Side-chain swaps in a nanobody against a Streptomyces MbtH-like protein

The target, an MbtH-like domain-containing protein from Streptomyces: MKCSARLTNSFAGEWELYVVTDGTSLDWPEHSFERTAPVPTLQERADALALLGYSVADEVAWEWQEIPSGVMDRVELLASVNVQPMGGAA

The starting nanobody, numbered sequentially along its chain: QVQLQESGGGLVQAGGSLRLSCAASGRTSSIRFIGWFRQAPGKEREFVAAVRLSDGSTYYADSVKGRFTISRDNAKNTVFLQMNSLKPEDTAVYYCAGRKGKYFTALEELYGYWGKGTQVTVSS

This is the structural model for those sequences.
Amino acid sequence: MKCSARLTNSFAGEWELYVVTDGTSLDWPEHSFERTAPVPTLQERADALALLGYSVADEVAWEWQEIPSGVMDRVELLASVNVQPMGGAA
Amino acid sequence: QVQLQESGGGLVQAGGSLRLSCAASGRTSSIRFIGWFRQAPGKEREFVAAVRLSDGSTYYADSVKGRFTISRDNAKNTVFLQMNSLKPEDTAVYYCAGRKGKYFTALEELYGYWGKGTQVTVSS
């Protein structure tokens, strides 16, 4: 089962990361960086994902896209990456 | 579990007004935002307005600012959308949606509770 992490600077401009699981968004873990800038670094995203119980697959880059919004005076962005639950012994 | 029920839709002439209601029941303390989305035939559903239930902060899509007002009752069980200066472009099914997350977003995928929708038709 494939999980996707998403990072967005949603309608309020603050950066938020969430993990899309196979349930509804009621079950999706979320983390706010509580700032509008700068964009969370790769390490900050990884740390937030670890707090949520997930890790990024090796060699997978975040994919960025512009998203439609109701706010015309800034660019709203969404980034995605495949993730997996943390678990099991290495 | 939260149930959301819209009411107040109907047919109105351009320039007119309607007030939509969204009644929330169940474990309503688990939601932090109630918002309105709308979908015209053949178009993607779009954000209209939302209110944070804790402090009454409001958020609007640019297309409705100055014409629509979202509010809540004192018990935070009902949210209203006052729609003034209605245009034919406002014709859509209007959905009430609830969000559990701490921060505002217009992304519909982050709203976990949805009503069945109410039709608003604005004739010219």

Every structure and binding effect described here comes from prediction, not measurement.

Design 1 makes two swaps in the starting nanobody, our first reference: R32K in CDR1 and E108Q in CDR3. Neither Arg32 nor Glu108 has a steady contact with the target. Would this variant be predicted to bind less well than the reference?

Result: No, it is predicted to bind better, and it becomes the reference with both swaps. Lys32 and Gln108 make no steady contact either. Removing a negative charge may suit this acidic target, but neither swap can be credited alone.

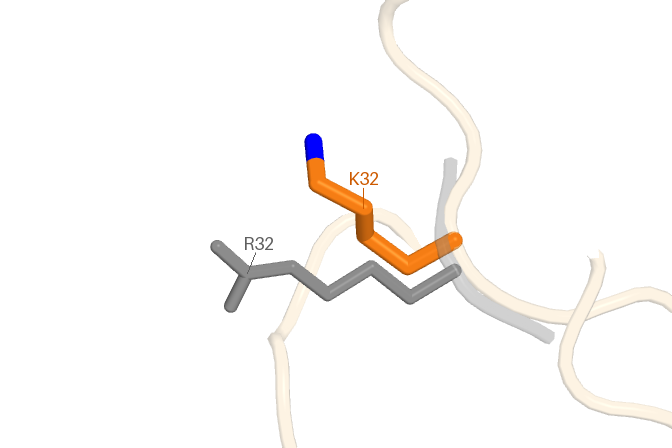
The R32K site, with no target residue near enough to draw; close-ups show old side chains in gray, new ones in orange and target residues in blue. Each close-up shows one of several predicted models, with close polar atoms joined by dashes; the text follows the consensus of the predictions, so the two can differ.

Design 2 makes R99K in CDR3, where Arg99 forms a salt bridge with the target's Glu30. Would this swap hurt how the binder sticks?

Result: Yes, it is predicted to hurt badly, and no reliable pose emerges. Lysine keeps the charge, so arginine's longer reach and flat, hydrogen-bonding tip probably matter too.

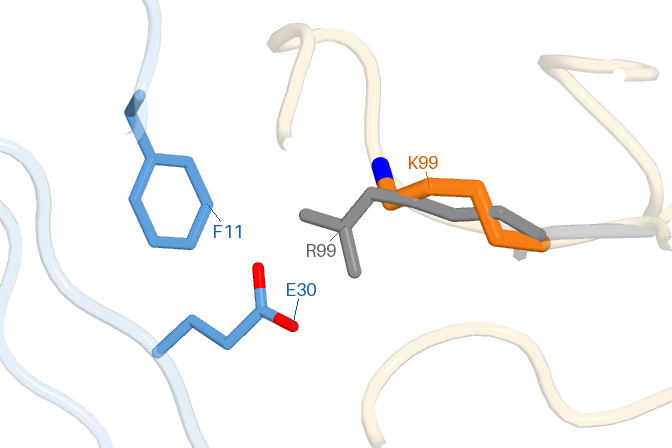
R99K overlaid on the reference pose, with the target's Phe11 and Glu30.

Design 3 makes L107I in CDR3, where Leu107 rests against Ser10 on a target strand. Quick check: predicted gain, loss, or wash?

Result: A large loss, with the binder's placement left uncertain. Isoleucine is as hydrophobic as leucine but branches nearer the backbone, which may fit poorly in this particular reference.

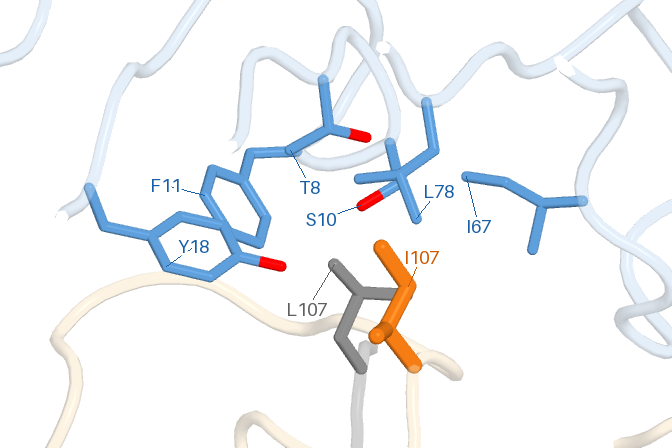
L107I among the target's Thr8, Ser10, Phe11, Tyr18, Ile67 and Leu78.

Design 4 makes S30I in CDR1, where the binder's Ser30 has no steady target contact. Would this variant be expected to bind less well than the reference?

Result: Yes, less well, and the model cannot place it with confidence. No lost contact explains this, though a greasy side chain might disturb the loop.

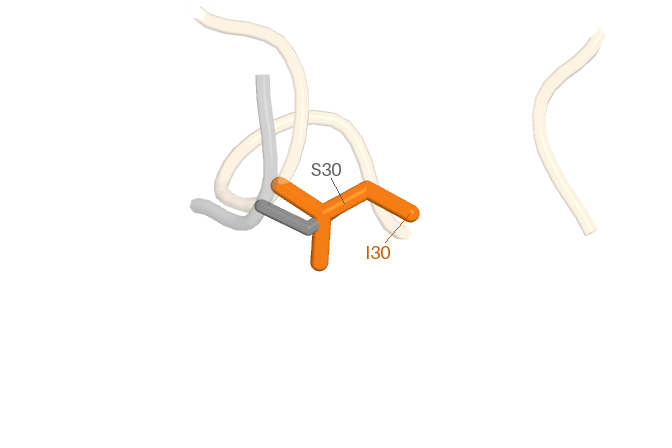
The S30I site, with no target residue in range.

Design 5 pairs E109R and G112S in CDR3. Glu109 forms a salt bridge with the target's Arg6, hydrogen bonds to Tyr18, lies against Tyr18 and Trp28, and uses its backbone to bond to Ser25. Gly112 only grazes the target's Ser25 and Leu26. Would the pair hurt binding?

Result: Yes, the predicted damage is severe, and no dependable complex forms. Putting a positive charge opposite the target's Arg6 is the likely cause, although Ser112 could contribute.

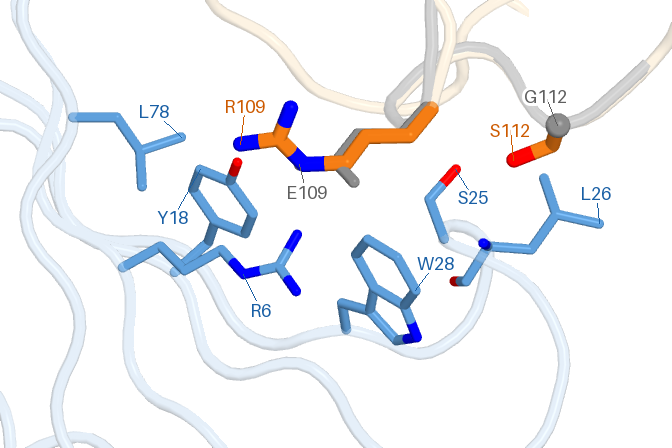
E109R and G112S overlaid on the reference pose, near the target's Arg6, Tyr18, Ser25, Leu26 and Trp28.

Design 6 makes G101R in CDR3, where Gly101 brushes the target's Glu30. In the model, is that a gain, a loss, or a wash?

Result: A loss, with no trustworthy pose. Arginine looks like a natural partner for glutamate, but the loop may need glycine's small size or flexibility here.

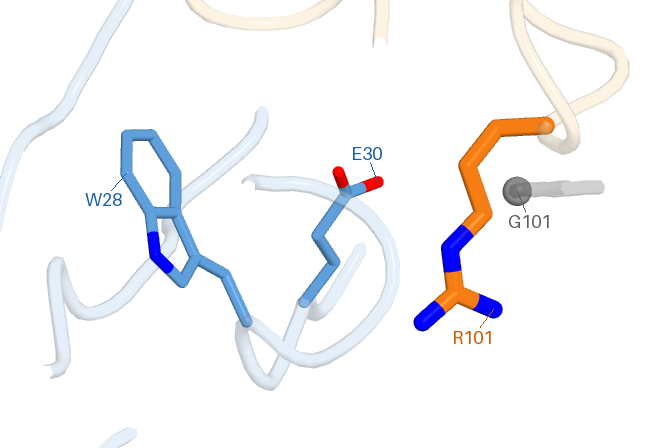
G101R beside the target's Trp28 and Glu30.

Design 7 combines T105M and L107T in CDR3. Thr105 leans on the target's Phe11, and Leu107 on its Ser10. Would this variant be predicted to bind less well than the reference?

Result: Yes, far less well, and its position on the target is unresolved. Methionine adds length at 105, while threonine shrinks the hydrophobic surface at 107. Either could spoil the fit.

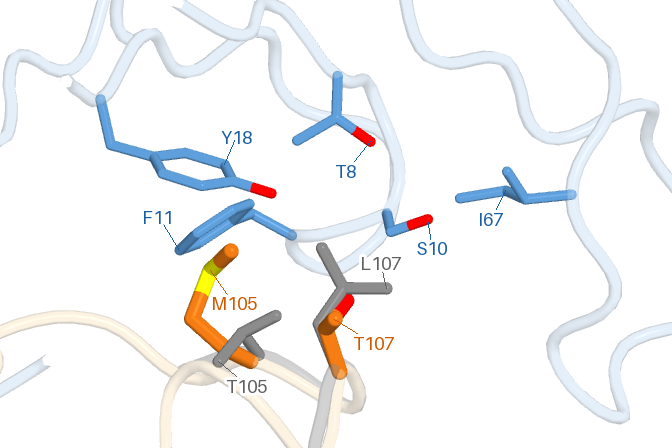
T105M and L107T overlaid on the reference pose, with the target's Thr8, Ser10, Phe11, Tyr18 and Ile67.

Design 8 combines T105N and L110I in CDR3. Thr105 touches the target's Phe11, while Leu110 nestles against its Phe11, Tyr18 and Trp28. Would these swaps hurt how the binder sticks?

Result: Yes, they are expected to hurt a great deal, leaving no convincing pose. Asparagine is more polar than threonine, and isoleucine is shaped differently from leucine. Both might sit poorly against these aromatic rings, and their effects cannot be separated.

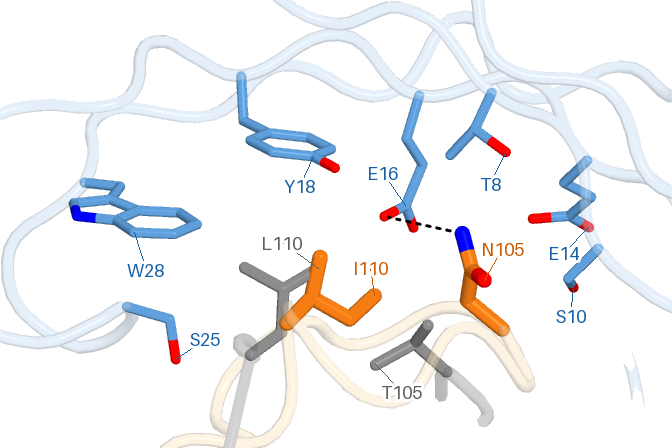
T105N and L110I near the target's Thr8, Ser10, Glu16, Tyr18 and Trp28.

Design 9 makes F33V in CDR1, where Phe33 has no steady target contact. What is the prediction: gain, loss, or wash?

Result: A large gain, and this design becomes the reference. Val33 makes no steady contact either, but the pose shifts. The binder's Phe47 and Tyr59 now press on the target's Phe11, and Tyr59 hydrogen bonds to its Arg74. The binder's Arg99 loses its salt bridge to Glu30, and Tyr103 loses its packing on Ser32 and its hydrogen bond to Glu34. The effect is presumably indirect: removing a bulky ring may let the binder's loops settle differently.

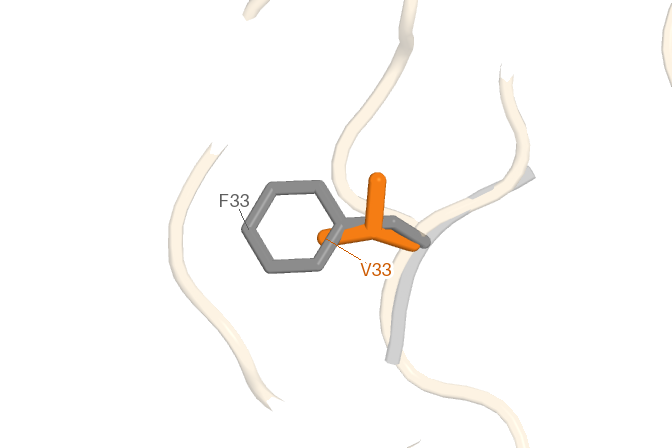
The F33V site with the two binders superimposed and no target residue in range.

Design 10 makes L107I in the new reference, where the binder's Leu107 lies against the target's Ile67 and Leu78. Would this variant be expected to bind less well?

Result: No, about as well, so the reference keeps leucine. Ile107 contacts the target's Thr8 and Glu76 instead, and the binder's Lys100 gains a hydrogen bond to the backbone of Trp28. The shifted pose seems to accommodate a shape that the earlier one did not, so a swap's effect can depend on the rest of the binder.

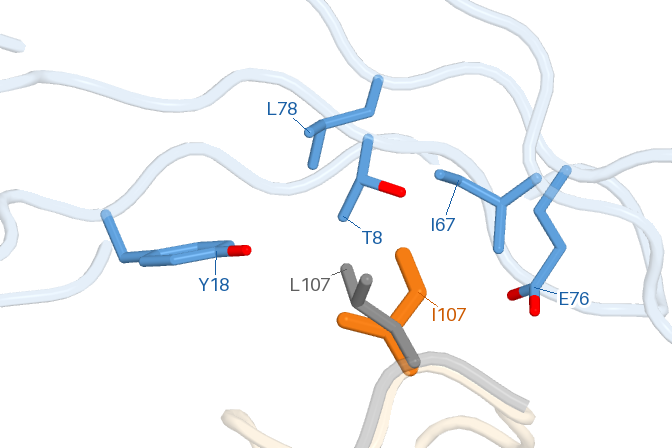
L107I among the target's Thr8, Tyr18, Ile67, Glu76 and Leu78.

Design 11 makes L110Y in CDR3. Leu110 sits against the target's Tyr18, and its backbone hydrogen bonds to Ser25. Would the swap hurt binding?

Result: Yes, it is predicted to hurt severely, and the model finds no settled arrangement. A rigid tyrosine ring is probably too large for the space leucine fills.

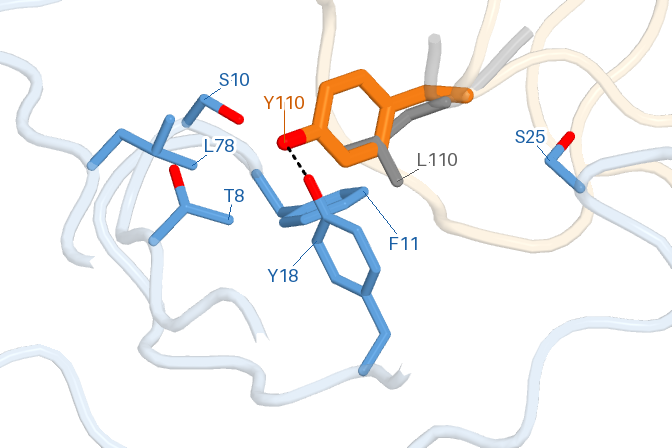
L110Y with the target's Thr8, Ser10, Phe11, Tyr18, Ser25 and Leu78.

Design 12 makes F104L in CDR3, where Phe104 packs against Phe11 in a target loop. Quick check on the prediction: gain, loss, or wash?

Result: A large loss, with the docking left in doubt. Leucine is hydrophobic too, but it probably cannot replace the broad, flat face that phenylalanine offers another ring.

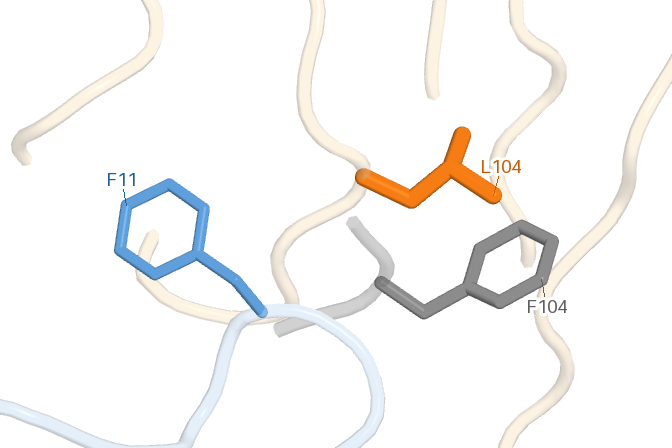
F104L beside the target's Phe11.

Design 13 makes E109G in CDR3. Glu109 still pairs with the target's Arg6, hydrogen bonds to Tyr18 and Ser25, and rests on Tyr18 and Trp28. Would this variant be predicted to bind less well than the reference?

Result: Yes, far less well, without a credible pose. Glycine removes the side chain and loosens the backbone. It introduces no repelling charge, which suggests that glutamate's own interactions are needed.

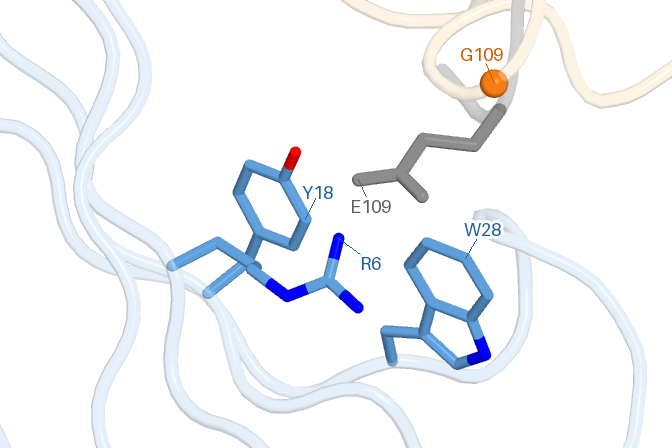
E109G overlaid on the reference pose, with the target's Arg6, Tyr18 and Trp28.

Design 14 makes Y113Q in CDR3, where Tyr113 leans on Leu26 in a short target helix. Would this swap hurt how the binder sticks?

Result: No, it should actually help a great deal, and this design becomes the reference. Gln113 only skims Leu26. Elsewhere, the binder's Arg99 regains its salt bridge to Glu30, while Lys100 and Asp62 hydrogen bond to the backbones of Trp28 and Asp73, respectively. The binder gives up Tyr59's bond to Arg74, Asp62's packing on Met72 and Leu107's on Leu78. A slimmer side chain may let CDR3 seat itself better, outweighing the lost packing.

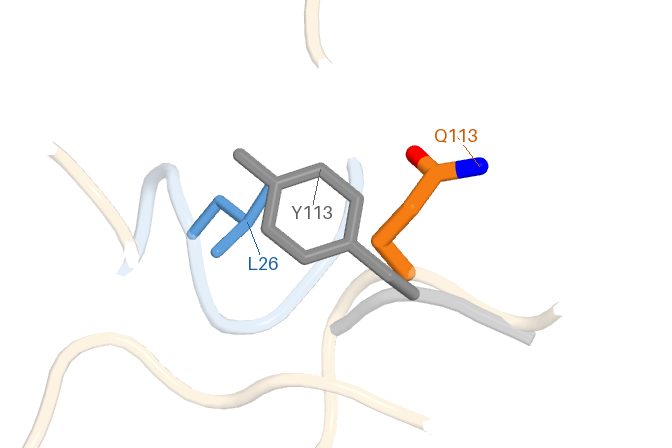
Y113Q beside the target's Leu26.

Design 15 makes R99P in CDR3, where Arg99 now forms salt bridges with the target's Glu16 and Glu30. Is the expected effect a gain, a loss, or a wash?

Result: A large loss, and the binder cannot be placed reliably. Proline removes the charge and constrains the backbone. Together with the lysine variant, this points to a need for arginine itself.

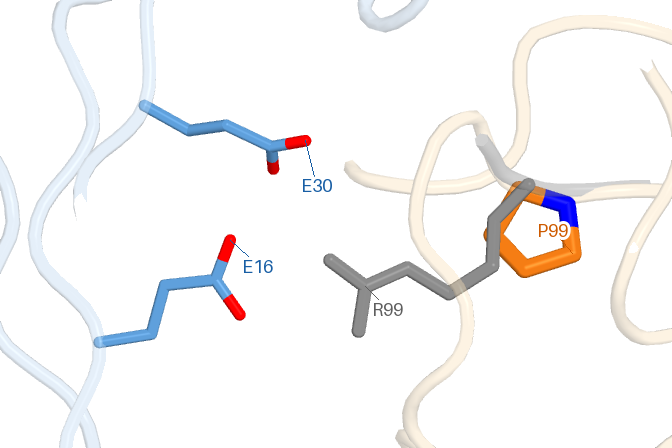
R99P near the target's Glu16 and Glu30.

Design 16 pairs L107D and L110Y in CDR3. Leu107 contacts the target's Thr8 and Ile67, while Leu110 rests on its Tyr18 and makes a backbone hydrogen bond to Ser25. Would this variant be expected to bind less well than the reference?

Result: Yes, far less well, with no clear binding mode. Aspartate is probably unwelcome in this largely nonpolar spot, but L110Y alone is already very damaging in design 11, so Asp107's share is unknown.

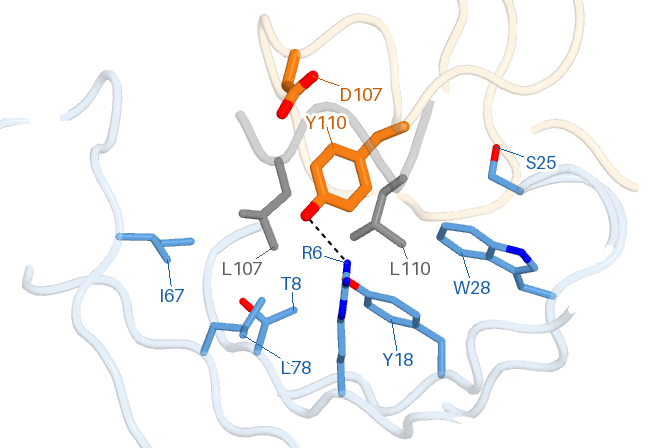
L107D and L110Y with the target's Thr8, Tyr18, Ser25, Trp28, Ile67 and Leu78.

Design 17 pairs Q108E and Y111S in CDR3. Gln108 has no steady target contact, and Tyr111 just brushes the target's Ser25. Would these swaps hurt binding?

Result: Yes, they are predicted to hurt badly, and the pose becomes uncertain. Target contacts explain little here. Restoring the negative charge at 108 could matter, as could losing a ring that may support the loop.

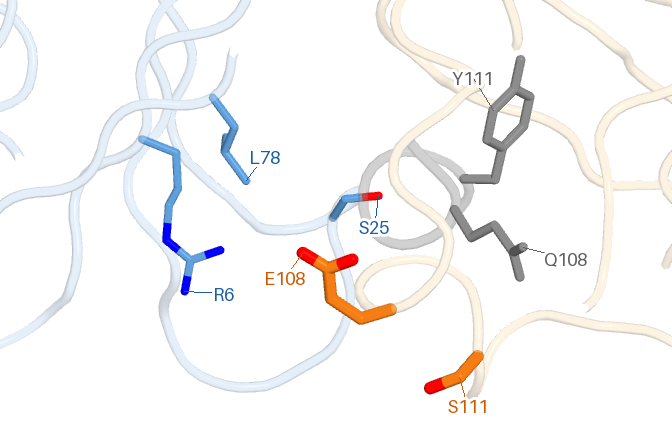
Q108E and Y111S overlaid on the reference pose, near the target's Arg6, Ser25 and Leu78.

Design 18 makes F104W in CDR3. Phe104 lies against the target's Phe11, and their backbones share a hydrogen bond. Quick check: predicted gain, loss, or wash?

Result: A loss. Trp104 keeps both interactions and also reaches the target's Ala12, as does the binder's Tyr103. The binder's Tyr59 and Asp62 leave Val71 for Arg74 and Met72, respectively, and Asp62 loses its bond to the Asp73 backbone. The larger ring may nudge the binder off its best fit. Since leucine also fares poorly, phenylalanine seems to have the best size and shape of the three.

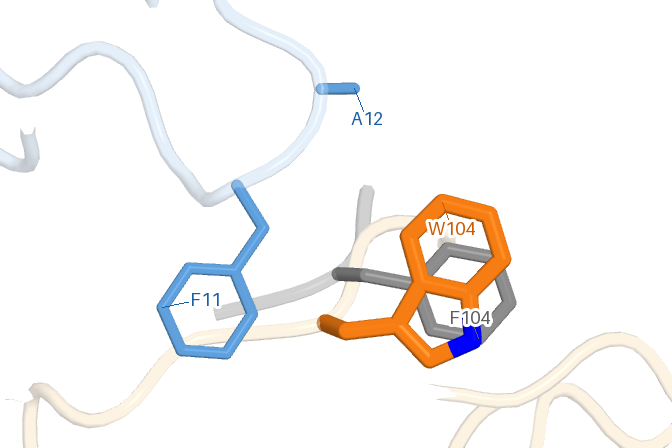
F104W beside the target's Phe11 and Ala12.

Design 19 makes Y111Q in CDR3, where Tyr111 makes only glancing contact with the target's Ser25. Would this variant be predicted to bind less well than the reference?

Result: Yes, far less well, and no firm pose is found. So light a contact hardly explains the loss. Both designs that remove this ring suffer, suggesting that it helps hold CDR3 in shape.

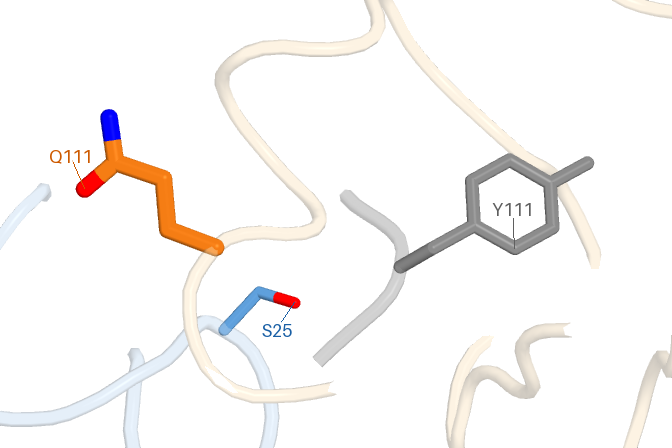
Y111Q overlaid on the reference pose, with the target's Ser25.

The best overall is design 14, which carries R32K, F33V, E108Q and Y113Q. It has a confidently modelled interface and is predicted to bind far better than the starting nanobody.

Its sequence: QVQLQESGGGLVQAGGSLRLSCAASGRTSSIKVIGWFRQAPGKEREFVAAVRLSDGSTYYADSVKGRFTISRDNAKNTVFLQMNSLKPEDTAVYYCAGRKGKYFTALQELYGQWGKGTQVTVSS

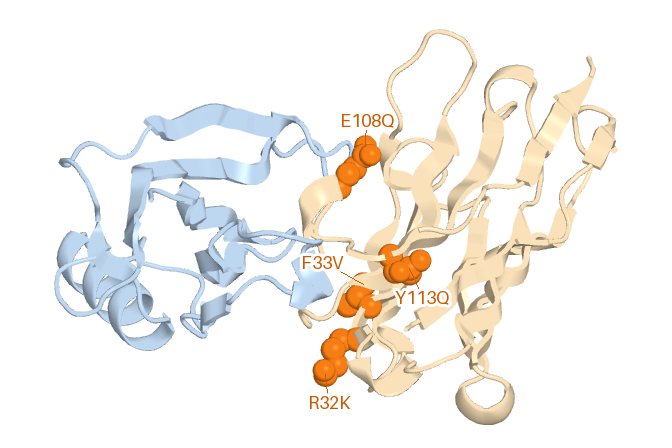
The whole final complex, with the target in pale blue, the binder in pale orange and the side chains that differ from the start as orange spheres.

For this target, the predictions favor a CDR3 that matches charges on the strands. Glutamate at binder position 109 meets the target's Arg6 and Tyr18, and arginine at 99 meets Glu16 and Glu30. They also favor closely fitted hydrophobic groups: phenylalanine at 104 against the target's Phe11, leucine at 110 against Tyr18, and leucine at 107 against Thr8 and Ile67. Isoleucine is tolerated at 107 only in the background carrying F33V.

The final model adds support from binder positions never swapped on their own. Phe47, Tyr59 and Asp62 hold the target's loop around Val71, Lys100 bonds to the backbone of Leu26 and Trp28, Lys102 and Tyr103 engage Glu34, and Thr105 and Ala106 bond to Glu76.

The largest predicted gains come from replacing the binder's aromatic rings with valine at 33 and glutamine at 113, neither of which makes much contact itself. That is no general rule, since the predictions favor keeping Tyr111, along with Ser30 and Gly101. They argue against removing or reversing the charge at 109, replacing arginine at 99 even with lysine, putting a ring at 110, or going smaller or larger than phenylalanine at 104.